The target is the DNA ADP-ribosyl transferase of Mycobacterium tuberculosis.

Target sequence: MITRYKPESGFVARSGGPDRKRPHDWIVWHFTHADNLPGIITAGRLLADSAVTPTTEVAYNPVKELRRHKVVAPDSRYPASMASDHVPFYIAARSPMLYVVCKGHSGYSGGAGPLVHLGVALGDIIDADLTWCASDGNAAASYTKFSRQVDTLGTFVDFDLLCQRQWHNTDDDPNRQSRRAAEILVYGHVPFELVSYVCCYNTETMTRVRTLLDPVGGVRKYVIKPGMYY

Starting minibinder sequence: ESKVVKKYKIKLYFALHLFNGKELQKVLDEFAKEATKQDRRIMLKKLENMFNLFVKFFLSDRQIKEIDEALKKFR

Here is the predicted structure of the unmutated complex.
Amino acid sequence: MITRYKPESGFVARSGGPDRKRPHDWIVWHFTHADNLPGIITAGRLLADSAVTPTTEVAYNPVKELRRHKVVAPDSRYPASMASDHVPFYIAARSPMLYVVCKGHSGYSGGAGPLVHLGVALGDIIDADLTWCASDGNAAASYTKFSRQVDTLGTFVDFDLLCQRQWHNTDDDPNRQSRRAAEILVYGHVPFELVSYVCCYNTETMTRVRTLLDPVGGVRKYVIKPGMYY
Amino acid sequence: ESKVVKKYKIKLYFALHLFNGKELQKVLDEFAKEATKQDRRIMLKKLENMFNLFVKFFLSDRQIKEIDEALKKFR
């Protein structure tokens, strides 16, 4: 197997580095606090924000409120829904939201250590016939567009920026943060068996995570990678 | 919270999180037509907290200046 370059943004694929022309291979990432894993295991699935009250809230509440008011409509046949009716996944794991959570700017002060990345291949979402779409940027922004056209996904999202280490807005490019926050949104829920990748910050959290997840069926790849965090 | 604060909260939060000082100013002007002095104080405190604690970390220098100017004008 030929391994492609793996960007420092945490944008990765099943075959290593991502390929603009093979979005089925992209791994998309949902991060949460390890305290939330027992509830996820009991439910057997990841639930949309509108359907769950997490044990430990890490999210920035004003953005959660905005997502409850953002209509998601990639096409006329998509279910009537808001962004908060979806399970969100970042395409680049080191997202702007992860930065603010790790740095304590969201109201959560526990740092990177207890945070867990749950990875799903986009191809597995598609093959399971789940209702999904991509955003070209921050799903809470009024100008963000949505698409479920796999064939053009690599040009719909800003693939090159998703590969870059830096994402802060500049005077010359004042929308970089939003484009880096591109998401895959899955309506309603994601069966937990689709989670094929689990990333932790350190051994302590990995031990806790393995204790919780090893009794749960399915095949998952576990990695300790502080470089997926801030 | 008053009915007026509730009516404008989401609109003002969207404008702030769009990183658009002109849109923020526009919605603040609309809010000011209906808001009491207490309503203005409550909303300004919320917007300033969000700006300083969260929003500005995503912004260019020009965007920071534009939003800061809109909030100062509203004071």
């Amino acid at each position: 197997m030929i391994t492609r370059y793996k960007p420092e943004s945490g944008f990765v694929a099943r075959s290593g580095g991502p390929d603009r022309k093979r979005p089925h291979d992209w791994i998309v990432w949902h991060f949460t606090h390890a305290d939330n894993l027992p509830g996820i295991i009991t439910a057997g699935r990841l639930l949309a924000d509108s359907a769950v009250t997490p044990t430990t809230e890490v999210a920035y509440n004003p953005v959660k409120e905005l997502r409850r008011h953002k209509v998601v409509a990639p096409d006329s046949r998509y279910p009537a829904s808001m962004a908060s009716d979806h399970v969100p996944f970042y395409i680049a794991a080191r997202s702007p939201m992860l930065y603010v959570v790790c740095k304590g700017h969201s109201g959560y002060s526990g740092g990177a250590g207890p945070l867990v990345h749950l990875g799903v291949a986009l191809g597995d979402i598609i093959d399971a016939d789940l209702t999904w779409c991509a955003s070209d940027g921050n799903a809470a922004a009024s100008y963000t567009k949505f698409s479920r056209q796999v064939d053009t996904l690599g040009t719909f999202v800003d693939f090159d920026l998703l590969c870059q280490r830096q994402w802060h807005n500049t005077d010359d490019d004042p929308n970089r943060q939003s484009r880096r926050a591109a998401e895959i949104l899955v309506y309603g829920h994601v069966p937990f068996e689709l989670v094929s990748y689990v990333c932790c910050y350190n051994t302590e959290t990995m031990t806790r995570v393995r204790t919780l997840l090893d009794p749960v069926g399915g095949v998952r790849k576990y990695v300790i990678k502080p470089g997926m965090y801030y | 919270e008053s009915k007026v604060v509730k009516k404008y909260k989401i609109k003002l939060y969207f404008a702030l999180h769009l990183f658009n000082g002109k849109e923020l100013q526009k919605v603040l002007d609309e809010f000011a037509k209906e808001a009491t002095k207490q309503d203005r104080r409550i909303m300004l405190k919320k917007l300033e907290n969000m700006f300083n604690l969260f929003v500005k970390f995503f912004l260019s220098d020009r965007q920071i200046k534009e939003i800061d100017e809109a909030l100062k004008k509203f004071r």

All structures and binding outcomes here are computed predictions, not measurements.

## Step 1: F57P

Binder F57 lies in helix 3. The template, meaning the best design so far, is the starting binder, which cannot be placed reliably on the target, so its contacts are unknown. Is the binder predicted to attach better after F57P?

Result: No, less well. Proline lacks a backbone NH and may disturb the helix. The template stays.

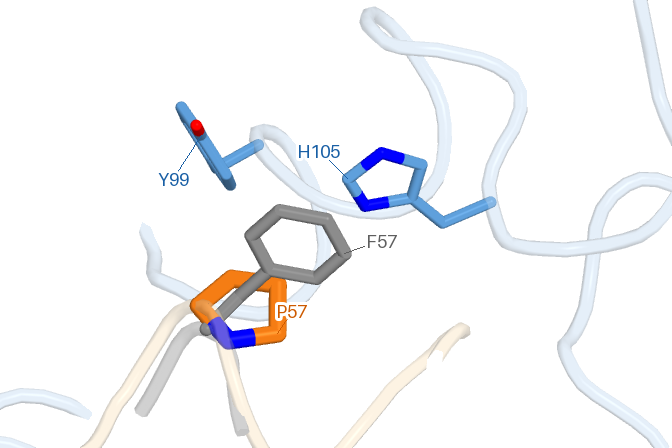
F57P with target Y99 and H105, showing the old side chain in gray, the new one in orange and target residues in blue. Only one of the repeated predictions is pictured each time, with dashes for its possible hydrogen bonds; the discussion ignores those that don't recur across predictions.

## Step 2: L53E

Binder L53, also in helix 3, has no known partners. Is a gain, a loss or no change predicted from L53E?

Result: Probably a loss, so leucine stays. The mutation adds a negative charge, but there are no dependable contacts to explain its effect.

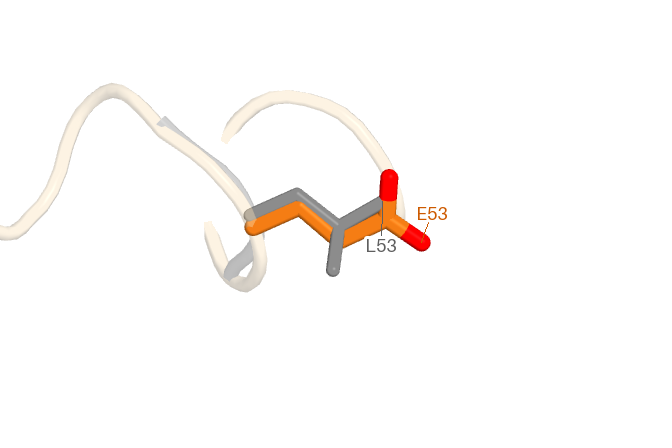
L53E, with the old binder laid onto the new pose and no target residue near enough to draw.

## Step 3: L53Q

Which direction does predicted binding move with L53Q, which puts a neutral, polar side chain at the same position?

Result: Nowhere; it stays about flat. This template seems not to depend on leucine here, and it is kept unchanged.

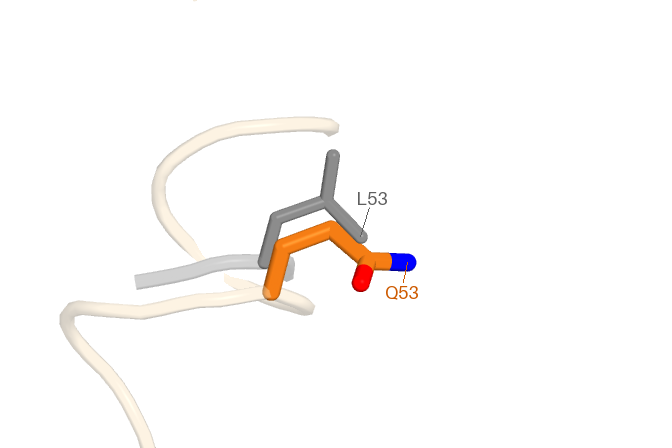
L53Q, with no target residue close enough to show.

## Step 4: L53Y

L53Y replaces that leucine with a large aromatic residue. Is the binder expected to attach better?

Result: No, about as before. Neither added bulk nor polarity at position 53 appears to help this template.

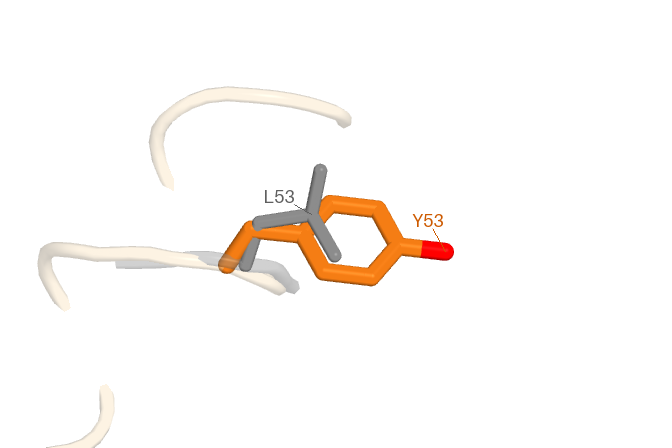
L53Y, with no target residue within drawing range.

## Step 5: I10V

Binder I10 sits in helix 1, its contacts uncertain. Gain, loss or no change in predicted binding from I10V?

Result: Essentially no change, and isoleucine stays. Valine is one carbon smaller, and the binder's placement remains unresolved.

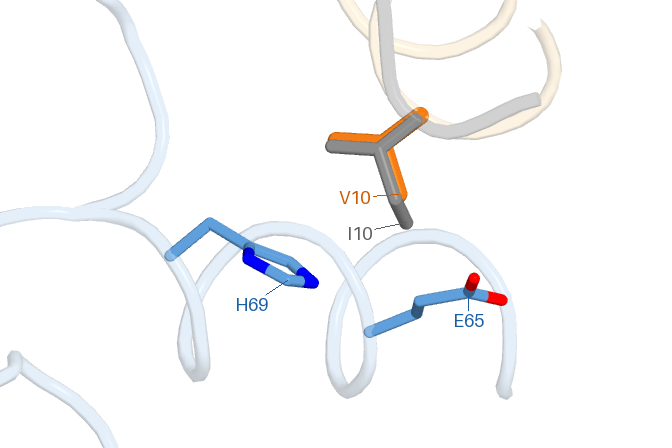
I10V with target E65 and H69.

## Step 6: F14M

Binder F14 is another helix 1 residue without established partners. Which way does computed binding move with F14M?

Result: It stays roughly level. A flexible hydrophobic chain seems to serve this template about as well as the ring, which is retained.

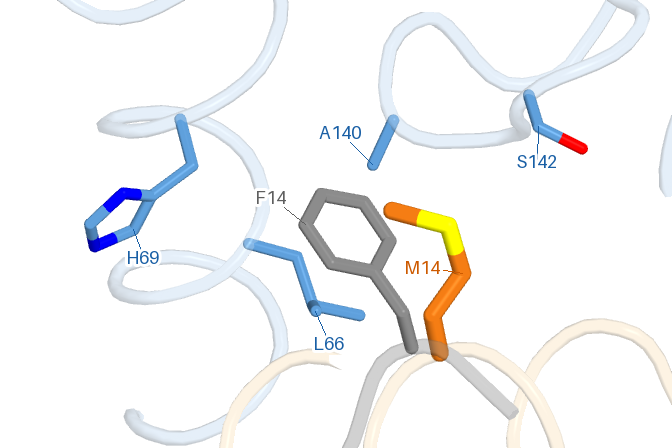
F14M with target L66, H69, A140 and S142.

## Step 7: S60T

Binder S60 lies in the loop between helices 3 and 4. Does S60T improve modelled attachment?

Result: No, it weakens it. Threonine keeps the hydroxyl but adds a methyl group that may suit the loop poorly, though no reliable contacts confirm this.

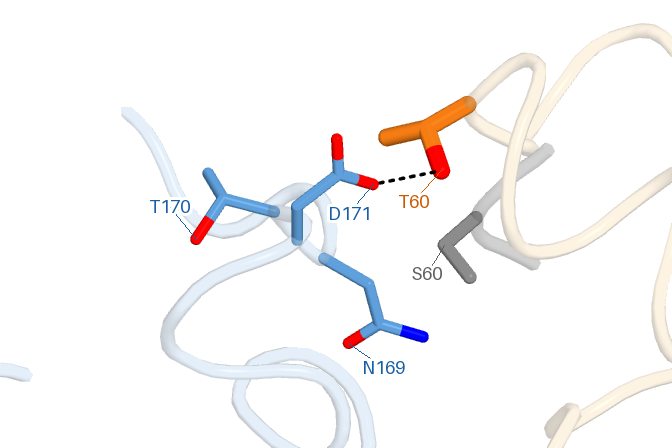
S60T with target N169, T170 and D171.

## Step 8: F54Y

F54Y adds a hydroxyl to an aromatic ring in the binder's helix 3. Is the prediction a gain, a loss or no change?

Result: No real change. The binder still has no trustworthy position on the target, and the template keeps phenylalanine.

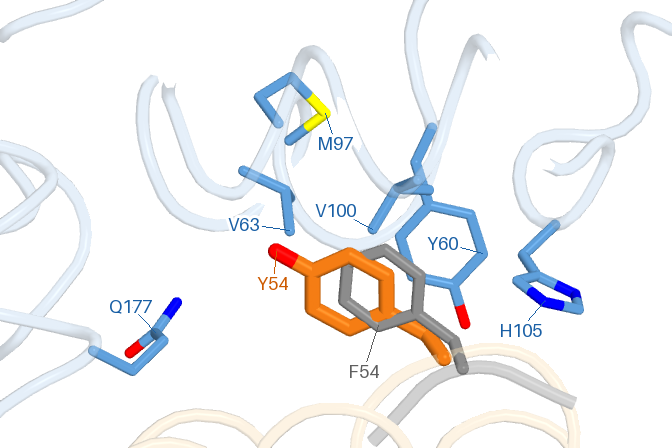
F54Y with target Y60, V63, M97, V100, H105 and Q177.

## Step 9: Q63T

Binder Q63 belongs to helix 4. Which direction does predicted binding take with Q63T?

Result: Downward, so glutamine stays. Threonine is shorter and less favorable in helices, and either property could matter, but the contacts are unknown.

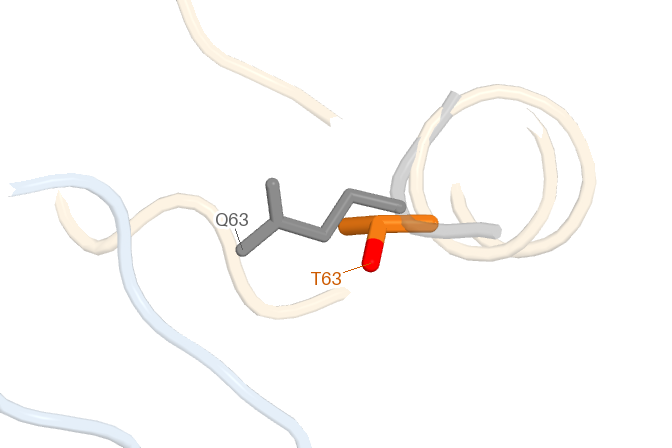
Q63T, with the old binder overlaid on the new pose and no target residue near enough to draw.

## Step 10: F14I

F14I trades the ring at binder position 14 for a branched aliphatic side chain. Is the binder predicted to attach better?

Result: No, about as before. Like methionine, isoleucine keeps the position hydrophobic and leaves the placement unsettled. The template stands.

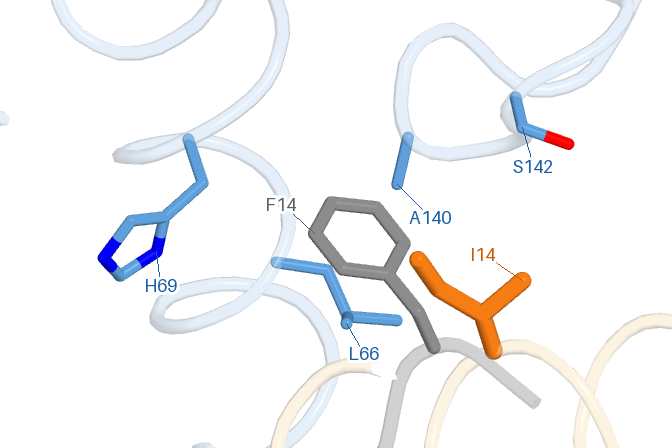
F14I with target L66, H69, A140 and S142.

## Step 11: L18D

Binder L18 sits in helix 1, with no contacts that can be assigned. Gain, loss or no change in computed binding from L18D?

Result: A large gain, and this design becomes the template. The binder now has a well-defined placement, in which D18 hydrogen-bonds to both the backbone and side chain of target S142 and rests against target Y143. A short carboxylate can accept hydrogen bonds where leucine cannot, which probably anchors helix 1 to this target loop.

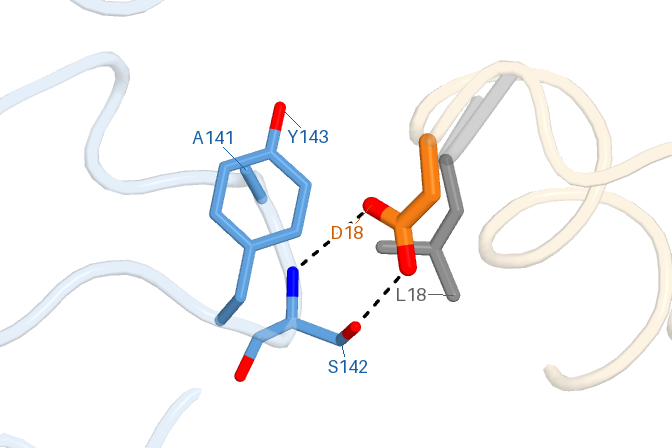
L18D with target A141, S142 and Y143.

## Step 12: I10V

In the template carrying D18, binder I10 lies against target H69. Which way does predicted binding move with I10V now?

Result: Downward, so I10 stays. V10 touches target E65 and H69. Elsewhere, binder K9, M50 and L53 gain contacts, while binder F14 leaves target S142 and binder R62 loses its backbone hydrogen bond to target D171. The smaller residue may seat the binder less favorably, a cost that perhaps could not show in step 5, without a settled interface.

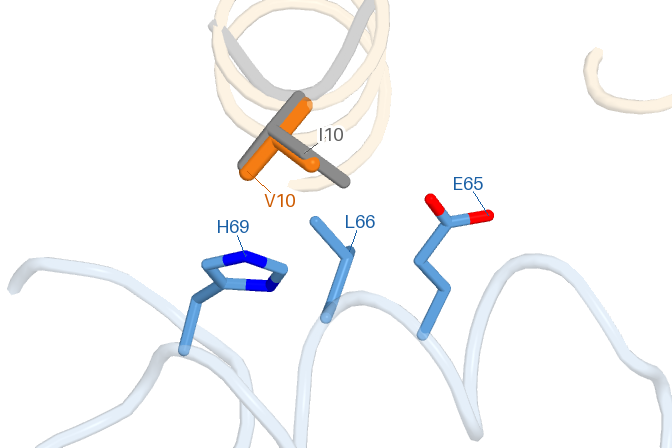
I10V with target E65, L66 and H69.

## Step 13: L53E

Binder L53 only grazes target H105 in the current template. Is attachment predicted to improve with L53E?

Result: Yes, slightly, and E53 joins D18 in the template. Glutamate also just brushes H105, so direct contact does not explain the gain. Farther off, binder F14 meets target A140, and binder H17 leaves target N138 and A140 to hydrogen-bond with target Y60. The same mutation is probably harmful in step 2, suggesting that its value depends on the rest of the interface.

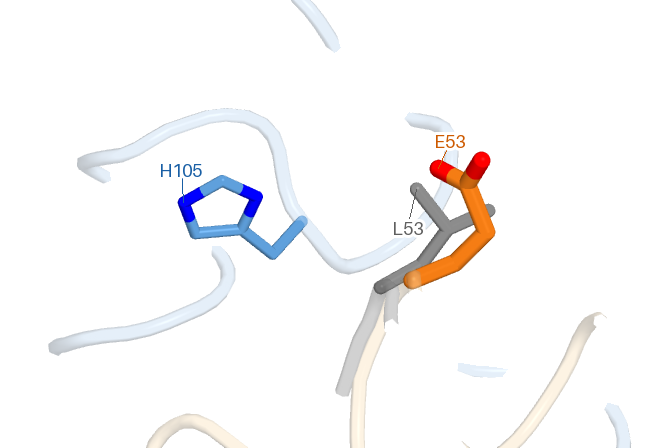
L53E with target H105.

## Step 14: E53Q

E53Q removes the charge from binder E53, at the fringe of target H105. Is a gain, a loss or no change expected?

Result: No appreciable change, and E53 stays. Q53 hardly reaches H105 either, and a hydrogen bond between the backbones of binder F58 and target N169 disappears. The negative charge itself seems to matter little.

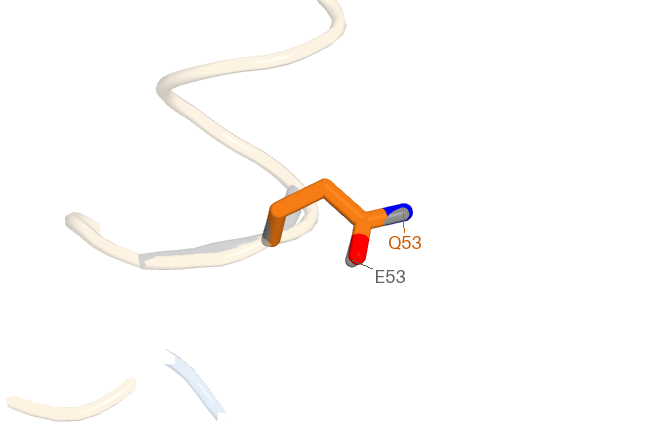
E53Q, with no target residue close enough to show.

## Step 15: M50Y

Binder M50, in helix 3, rests on target P62. Which direction does modelled binding move with M50Y?

Result: Sharply downward, so methionine stays. Y50 touches target Y60, P62, V63 and L66. Binder H17 returns from target Y60 to N138 and A140, and binder F14 loses target A140. The rigid ring may crowd a surface that flexible methionine fits; wider contact need not mean a better fit.

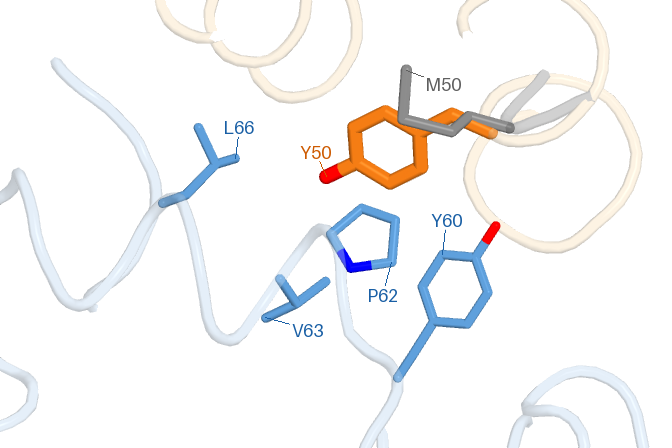
M50Y with target Y60, P62, V63 and L66.

## Step 16: F14Q

Binder F14 contacts L66 and H69 in a target helix, and A140, A141 and S142 in a target loop. Is the binder predicted to attach better after F14Q?

Result: Yes, and Q14 enters the template. It still lies against L66 and S142 and adds a hydrogen bond to the backbone of A140. Binder H17 moves from target Y60 to N138, A140 and A141, while binder Q63 stops packing against target P174. The amide probably helps by pairing with the loop backbone. Methionine and isoleucine lack such a group, though they were tried only in the starting template.

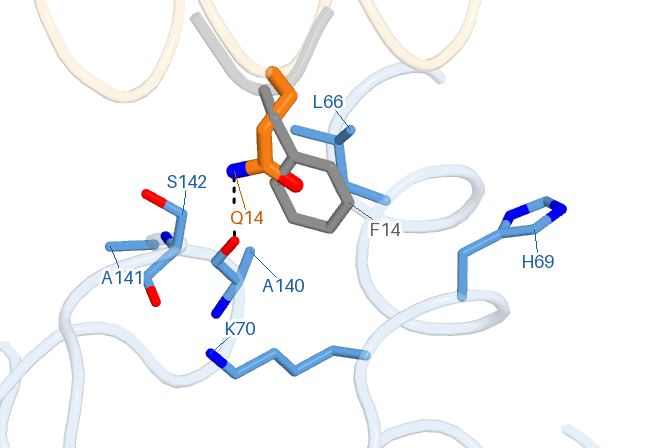
F14Q with target L66, H69, K70, A140, A141 and S142.

## The best design

The best design carries F14Q/L18D/L53E and is predicted to bind far better than the start.

Final sequence: ESKVVKKYKIKLYQALHDFNGKELQKVLDEFAKEATKQDRRIMLKKLENMFNEFVKFFLSDRQIKEIDEALKKFR

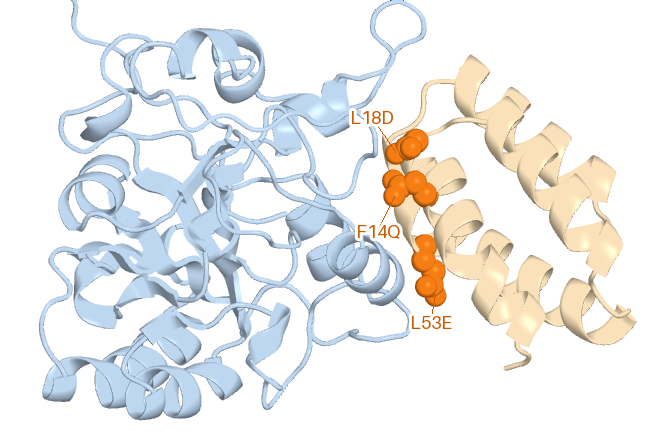
The whole final complex, with the target pale blue, the binder pale orange and the side chains that differ from the start as orange spheres.

## What the target wants

Above all, the predictions favor hydrogen-bonding partners for the target loop from N138 to Y143. Aspartate at binder position 18 brings the largest gain, glutamine at 14 adds to it, and H17 bonds to target N138. Earlier in helix 1, binder K9 forms a salt bridge with target E65, and I10 lies against target E65 and H69.

Helix 3 supplies hydrophobic contact in the final model: binder M50 meets target P62, F54 meets Y60, V63, M97 and V100, F57 meets Y99, and F58 meets P96, V100, W167 and Q177. Binder E53 hydrogen-bonds to target Y60 and S106 in this model, although glutamine serves about as well in the preceding template. Beyond the helix, binder S60 and the R62 backbone bond to target D171, and binder Q63 to target N169 and the P174 backbone.

With the interface established, the predictions disfavor shortening I10 to valine and, strongly, enlarging M50 to tyrosine. They also disfavor proline at 57 and threonine at 60 or 63, though that evidence comes only from the starting binder.